# An antibody Fv against a CdiA nuclease domain

The starting design is an antibody Fv that sits across loops and neighbouring helices of a tRNA nuclease CdiA C-terminal domain-containing protein from Adlercreutzia. No experiment stands behind these structures or binding outcomes; all are computed.

Target: MKSKGVIIIEPGVDVWPHEERTAEALAASGMTVRFLRRQEGDHIRTPDVVVDGERWEMKSPQSSDMDKVRKTLRSALGQSRNIIFDSRRIKGVPDFKIERELRKQAEAIRQIRRLVFVNKKREVIDIK

Starting design: VH: QVQLQQSGPGLVKPSGTLSLTCAVSGASIISDDYWSWVRQSPGRGLEWIGGISGSGRTSYSPSLKSRVTMSVDQPKNQFSLHLTSVTAADTAVYYCARVESDYLYWGQGTLVTVSS VL: DIQLTQSPSSLSVSVGDRVTITCRASQAIGDELAWYQQKPGKAPKLLLYAASNLESGVPSRFSGSGSGTDFTLTISSLQPEDFATYYCQHSSARWFFGGGTKVEIK

Numbering runs sequentially along each chain. Heavy-chain CDR3 lies along the target's basic loop, from Arg88 to Lys91, while heavy-chain CDR2 faces the helix carrying Glu20, Arg21 and Glu24. Light-chain CDR3 covers the target's Trp16, and the other light-chain loops reach Gln62, Ser63, Lys68, Arg89 and Lys91.

## The helical edges

On this prediction, aspartate in place of light-chain Gly30 would make binding stronger. The glycine in CDR1 has no lasting contact, whereas aspartate joins light-chain Asp31 in pairing with the target's Lys68. Heavy-chain Tyr103 also gains a hydrogen bond to the target's Gln62. The added charge pairing probably helps, and this variant becomes the running best.

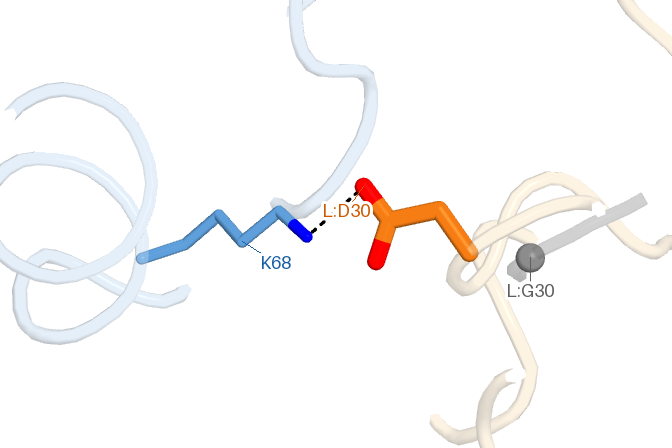
Aspartate in place of light-chain Gly30 near target Lys68, with the old residue gray, the new one orange and the target's residues blue. These views use one predicted model apiece and draw its polar contacts as dashes; the text goes by what most predictions agree on, which may be fewer bonds.

With glutamine in place of heavy-chain Arg57 and tryptophan in place of light-chain Glu55, predicted binding comes out weaker than for the running best. The arginine forms salt bridges with the target's Glu20 and Glu24; glutamine only grazes Glu20. Tryptophan rests against the target's Lys91 but cannot balance its charge as glutamate does, though heavy-chain Glu100 takes up that role. Either swap could be responsible.

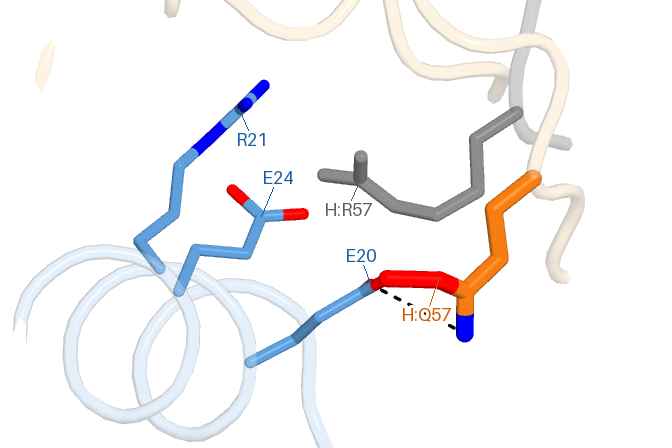
Glutamine in place of heavy-chain Arg57, with target Glu20, Arg21 and Glu24.

When glutamate in place of heavy-chain Arg57 and phenylalanine in place of light-chain His90 are introduced, modelled binding declines sharply. The salt bridges from position 57 give way to a negative charge close to the target's Glu20. Phenylalanine keeps the histidine's contact with target Trp16 and also reaches Arg45. Repulsion is the natural suspect, but neither swap is tested alone.

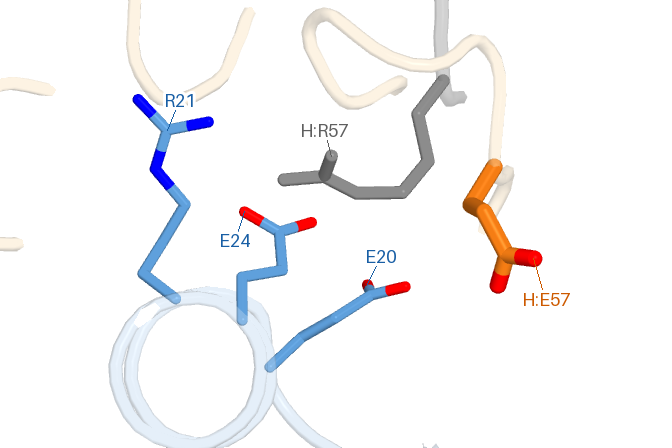
Glutamate in place of heavy-chain Arg57, with target Glu20, Arg21 and Glu24.

## Heavy-chain CDR3 and the basic loop

After asparagine goes in place of heavy-chain Ser101, the expected affinity is about the same. In the running best, serine simply touches the target's Arg89. Asparagine also lies against Arg88 and hydrogen-bonds to its backbone, and heavy-chain Asp33 pairs with that arginine. These additions bring no clear benefit, so serine stays.

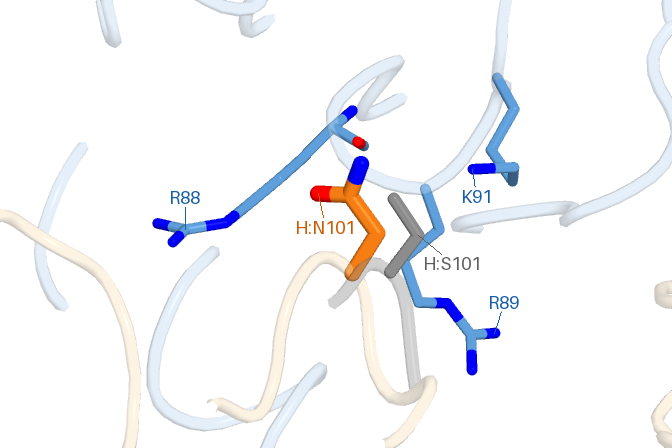
Asparagine in place of heavy-chain Ser101, with target Arg88, Arg89 and Lys91.

Tyrosine in place of heavy-chain Ser101 is predicted to make binding stronger. It extends the contact from the target's Arg89 to Ile90 and Lys91, displacing heavy-chain Tyr103 from the lysine, and adds a backbone hydrogen bond with target Gln62. Heavy-chain Asp33 again pairs with Arg88, as it did without benefit in the asparagine variant. More likely, the gain comes from a broad ring covering the loop's aliphatic surfaces. The tyrosine is carried forward.

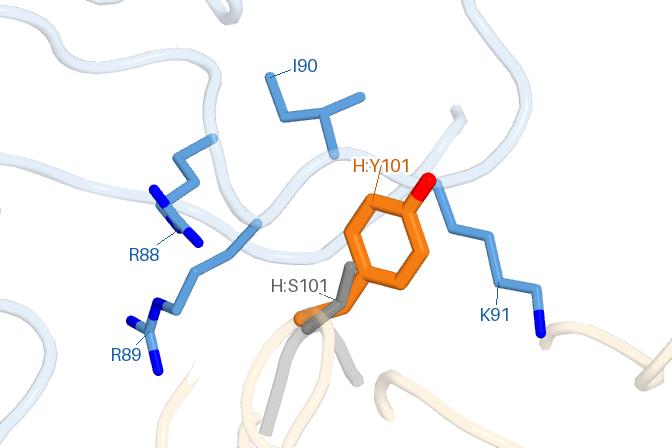
Tyrosine in place of heavy-chain Ser101, with target Arg88, Arg89, Ile90 and Lys91.

With arginine in place of heavy-chain Tyr103 and leucine in place of light-chain Ala28, computed binding comes out far weaker. Tyr103 leans on the target's Gln62 and hydrogen-bonds to it, while Ala28 has no regular partner. The variant cannot be placed reliably on the target, so its contacts offer no explanation. An arginine near the basic loop could be unwelcome, but that is conjecture.

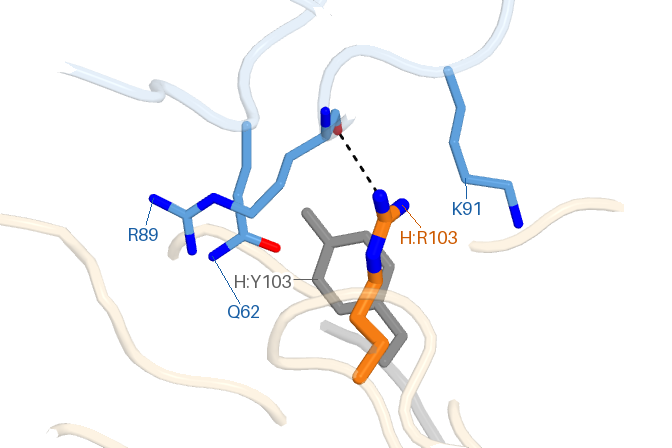
Arginine in place of heavy-chain Tyr103, with target Gln62, Arg89 and Lys91.

## The Glu24 helix and Trp16

When arginine in place of heavy-chain Ser53 and serine in place of light-chain Ala93 enter the running best, predicted binding improves. Ser53 makes no consistent contact; arginine reaches the target's Glu24, although it also approaches the like-charged Arg21. The new serine sits against target Trp16, which alanine only brushes. Heavy-chain Asp32 loses its salt bridge to target Arg122. The credit cannot be divided, and both swaps are kept.

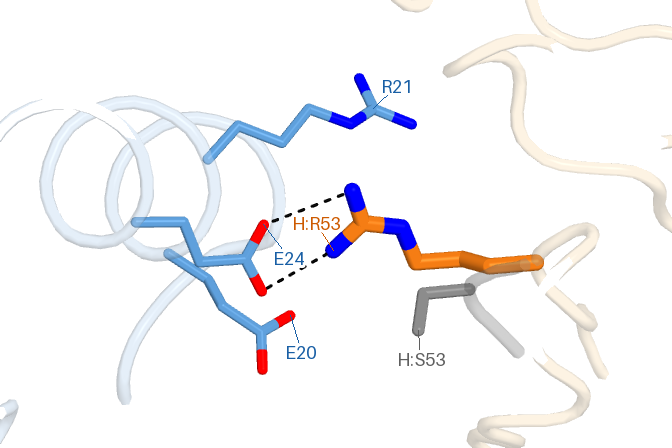
Arginine in place of heavy-chain Ser53, with target Glu20, Arg21 and Glu24.

After leucine goes in place of light-chain Ser92, the modelled affinity is lower. Serine both touches the target's Trp16 and hydrogen-bonds to Arg89. Leucine keeps Trp16 and reaches His18 but has no hydroxyl for the arginine, and light-chain His90 comes away from Trp16. A small polar side chain seems to fit this spot better.

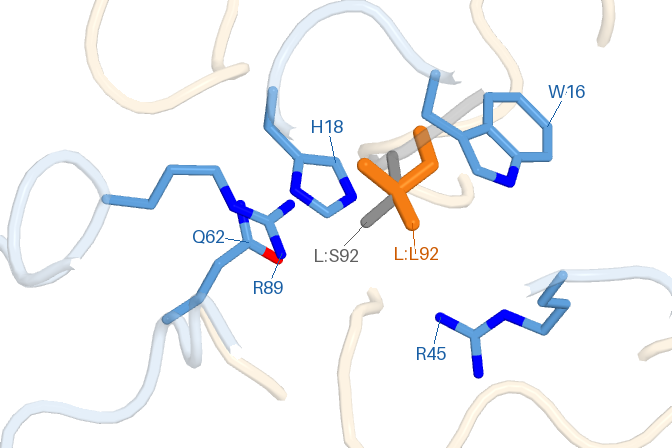
Leucine in place of light-chain Ser92, with target Trp16, His18, Arg45, Gln62 and Arg89.

## Around Arg89 and Lys91

On this prediction, serine in place of light-chain Glu32 would make binding much weaker. A salt bridge to the target's Arg89 is traded for a hydrogen bond to Gln62. Other links go too: light-chain Asp30 to target Lys68, light-chain Tyr49 to Ser64, and heavy-chain Tyr103's hydrogen bond to Gln62. The glutamate may help seat the surrounding interface.

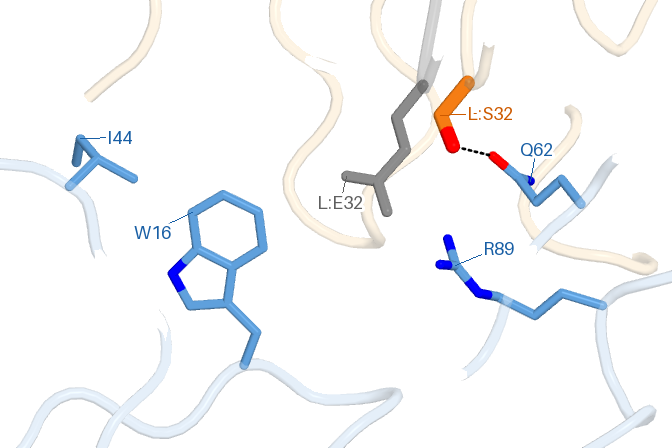
Serine in place of light-chain Glu32, with target Trp16, Ile44, Gln62 and Arg89.

With alanine in place of light-chain Glu55, expected binding comes out far weaker than for the running best. Alanine cannot reach the target's Lys91, so that salt bridge disappears, as does heavy-chain Tyr101's hydrogen bond with target Gln62. New packing nearby does not compensate. The lysine, flanked by tyrosines, probably needs a countercharge.

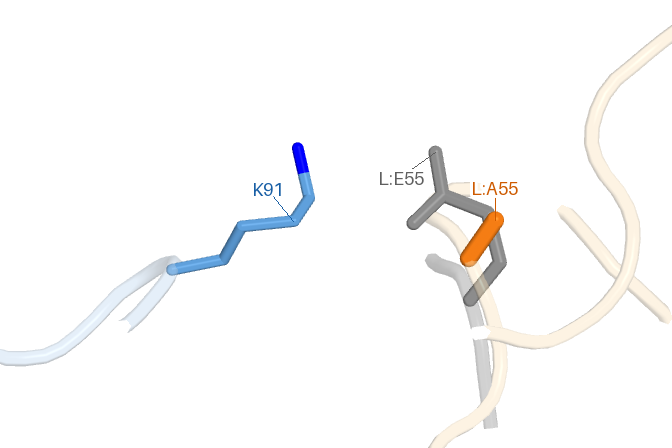
Alanine in place of light-chain Glu55, with target Lys91.

When serine in place of heavy-chain Tyr101 and aspartate in place of light-chain Glu55 are introduced, computed binding declines. Aspartate preserves the salt bridge to the target's Lys91. Serine touches Arg89 and bonds to the Arg88 backbone, but gives up the tyrosine's contacts with Ile90, Lys91 and Gln62. Undoing the earlier tyrosine swap could account for the decline, leaving the aspartate's effect unknown.

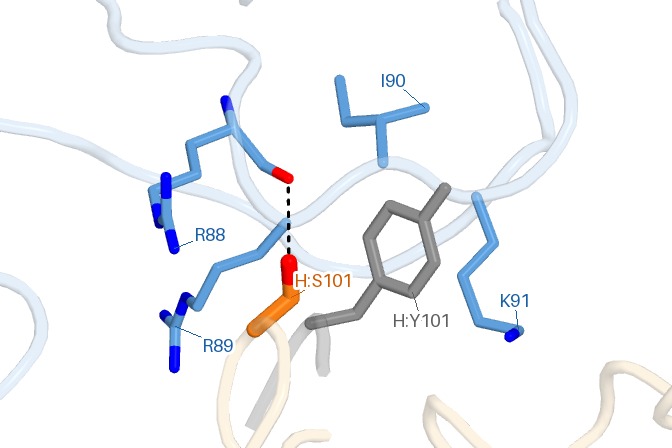
Serine in place of heavy-chain Tyr101, with target Arg88, Arg89, Ile90 and Lys91.

After aspartate goes in place of heavy-chain Tyr105, the predicted affinity is essentially unchanged. The tyrosine's hydrogen bond to the target's Lys91 is lost, and aspartate finds no stable partner. That bond appears dispensable, though the running best retains it.

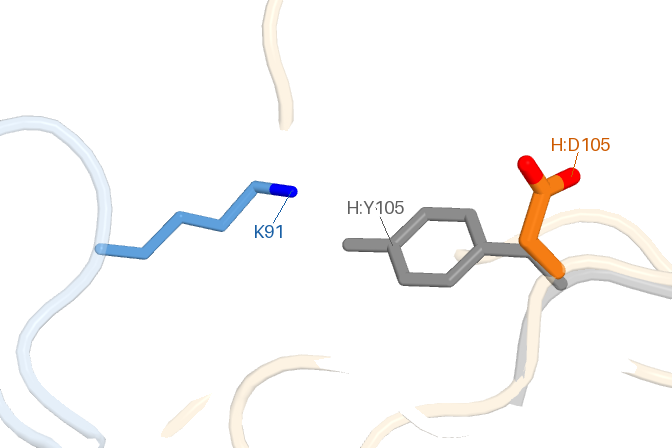
Aspartate in place of heavy-chain Tyr105, with target Lys91.

In the model, tryptophan in place of heavy-chain Tyr105 together with tyrosine in place of light-chain Glu32 would make binding weaker. Tryptophan lies against the target's Lys91 without the former hydrogen bond. The new tyrosine contacts Gln62, while target Arg89 loses both the glutamate and its bond to light-chain Ser92, gaining a backbone hydrogen bond with light-chain Ser91. The single swaps at these positions point toward the missing glutamate, without proving it.

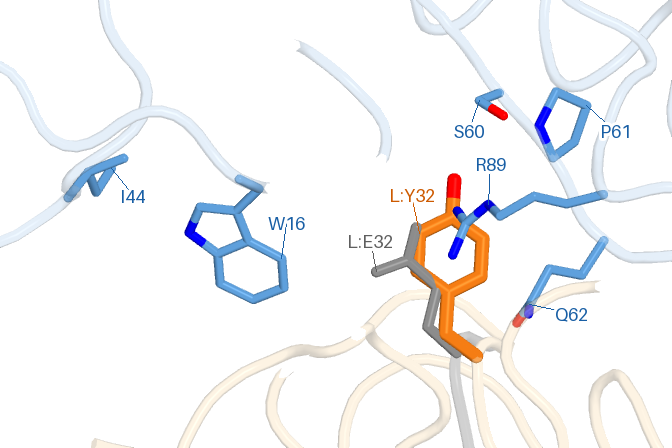
Tyrosine in place of light-chain Glu32, with target Trp16, Ile44, Ser60, Pro61, Gln62 and Arg89.

With aspartate in place of heavy-chain Tyr101, predicted binding comes out much weaker. Aspartate forms salt bridges with the target's Arg21 and Arg88, but abandons Ile90 and Lys91, and the hydrogen bonds from heavy-chain positions 101 and 103 to target Gln62 vanish. Coverage seems to matter more here than charge pairing, and an acid beside heavy-chain Asp102 may carry its own cost.

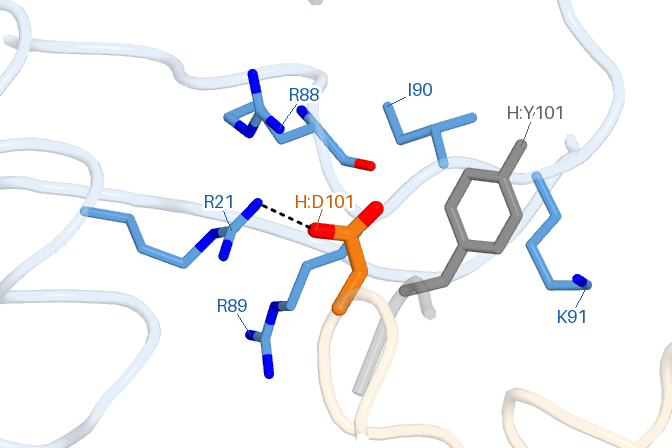
Aspartate in place of heavy-chain Tyr101, with target Arg21, Arg88, Arg89, Ile90 and Lys91.

## Within light-chain CDR1

When threonine is introduced in place of light-chain Ile29, modelled binding declines. Neither residue makes sustained contact with the target, yet neighbouring Asp30 loses its salt bridge to target Lys68. The isoleucine may support the loop from within, a job the smaller, more polar threonine would do less well.

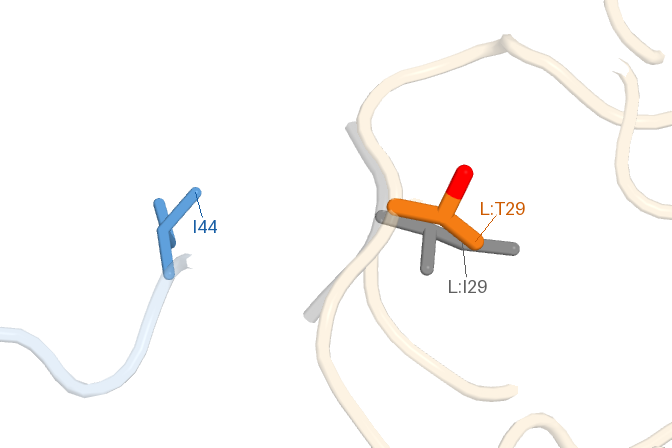
Threonine in place of light-chain Ile29, with target Ile44.

## What the target wants

The overall best design carries heavy-chain Arg53 and Tyr101 with light-chain Asp30 and Ser93. It is predicted to bind far better than the starting design, with a confidently modelled interface.

Final design: VH: QVQLQQSGPGLVKPSGTLSLTCAVSGASIISDDYWSWVRQSPGRGLEWIGGIRGSGRTSYSPSLKSRVTMSVDQPKNQFSLHLTSVTAADTAVYYCARVEYDYLYWGQGTLVTVSS VL: DIQLTQSPSSLSVSVGDRVTITCRASQAIDDELAWYQQKPGKAPKLLLYAASNLESGVPSRFSGSGSGTDFTLTISSLQPEDFATYYCQHSSSRWFFGGGTKVEIK

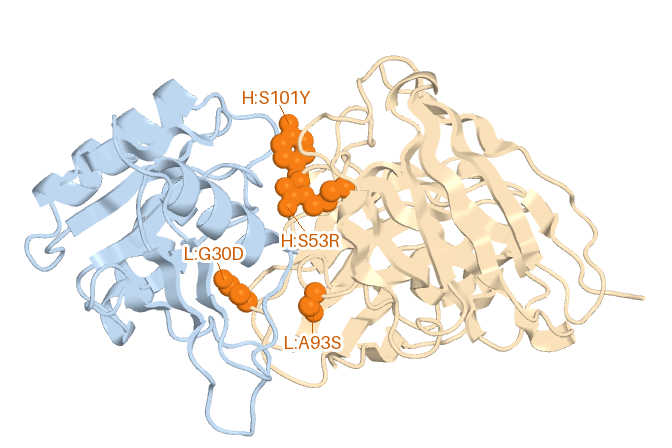
The whole final complex, target pale blue and binder pale orange, with side chains that differ from the start as orange spheres.

The predictions favor acids at light-chain positions 30, 32 and 55, facing the target's Lys68, Arg89 and Lys91 respectively. They favor tyrosine at heavy-chain 101 to cover the basic loop, and a small hydrogen-bonding residue at light-chain 92 between target Trp16 and Arg89. On evidence from paired swaps only, they also favor heavy-chain arginines at 53 and 57 facing the helix glutamates, heavy-chain Tyr103 at target Gln62, and light-chain Ser93 at Trp16. Heavy-chain 105 appears more tolerant.

They argue against neutralizing light-chain Glu32 or Glu55, putting an acid at heavy-chain 101 or probably 57, placing leucine at light-chain 92, and trading the apparently supportive light-chain Ile29 for a smaller polar residue.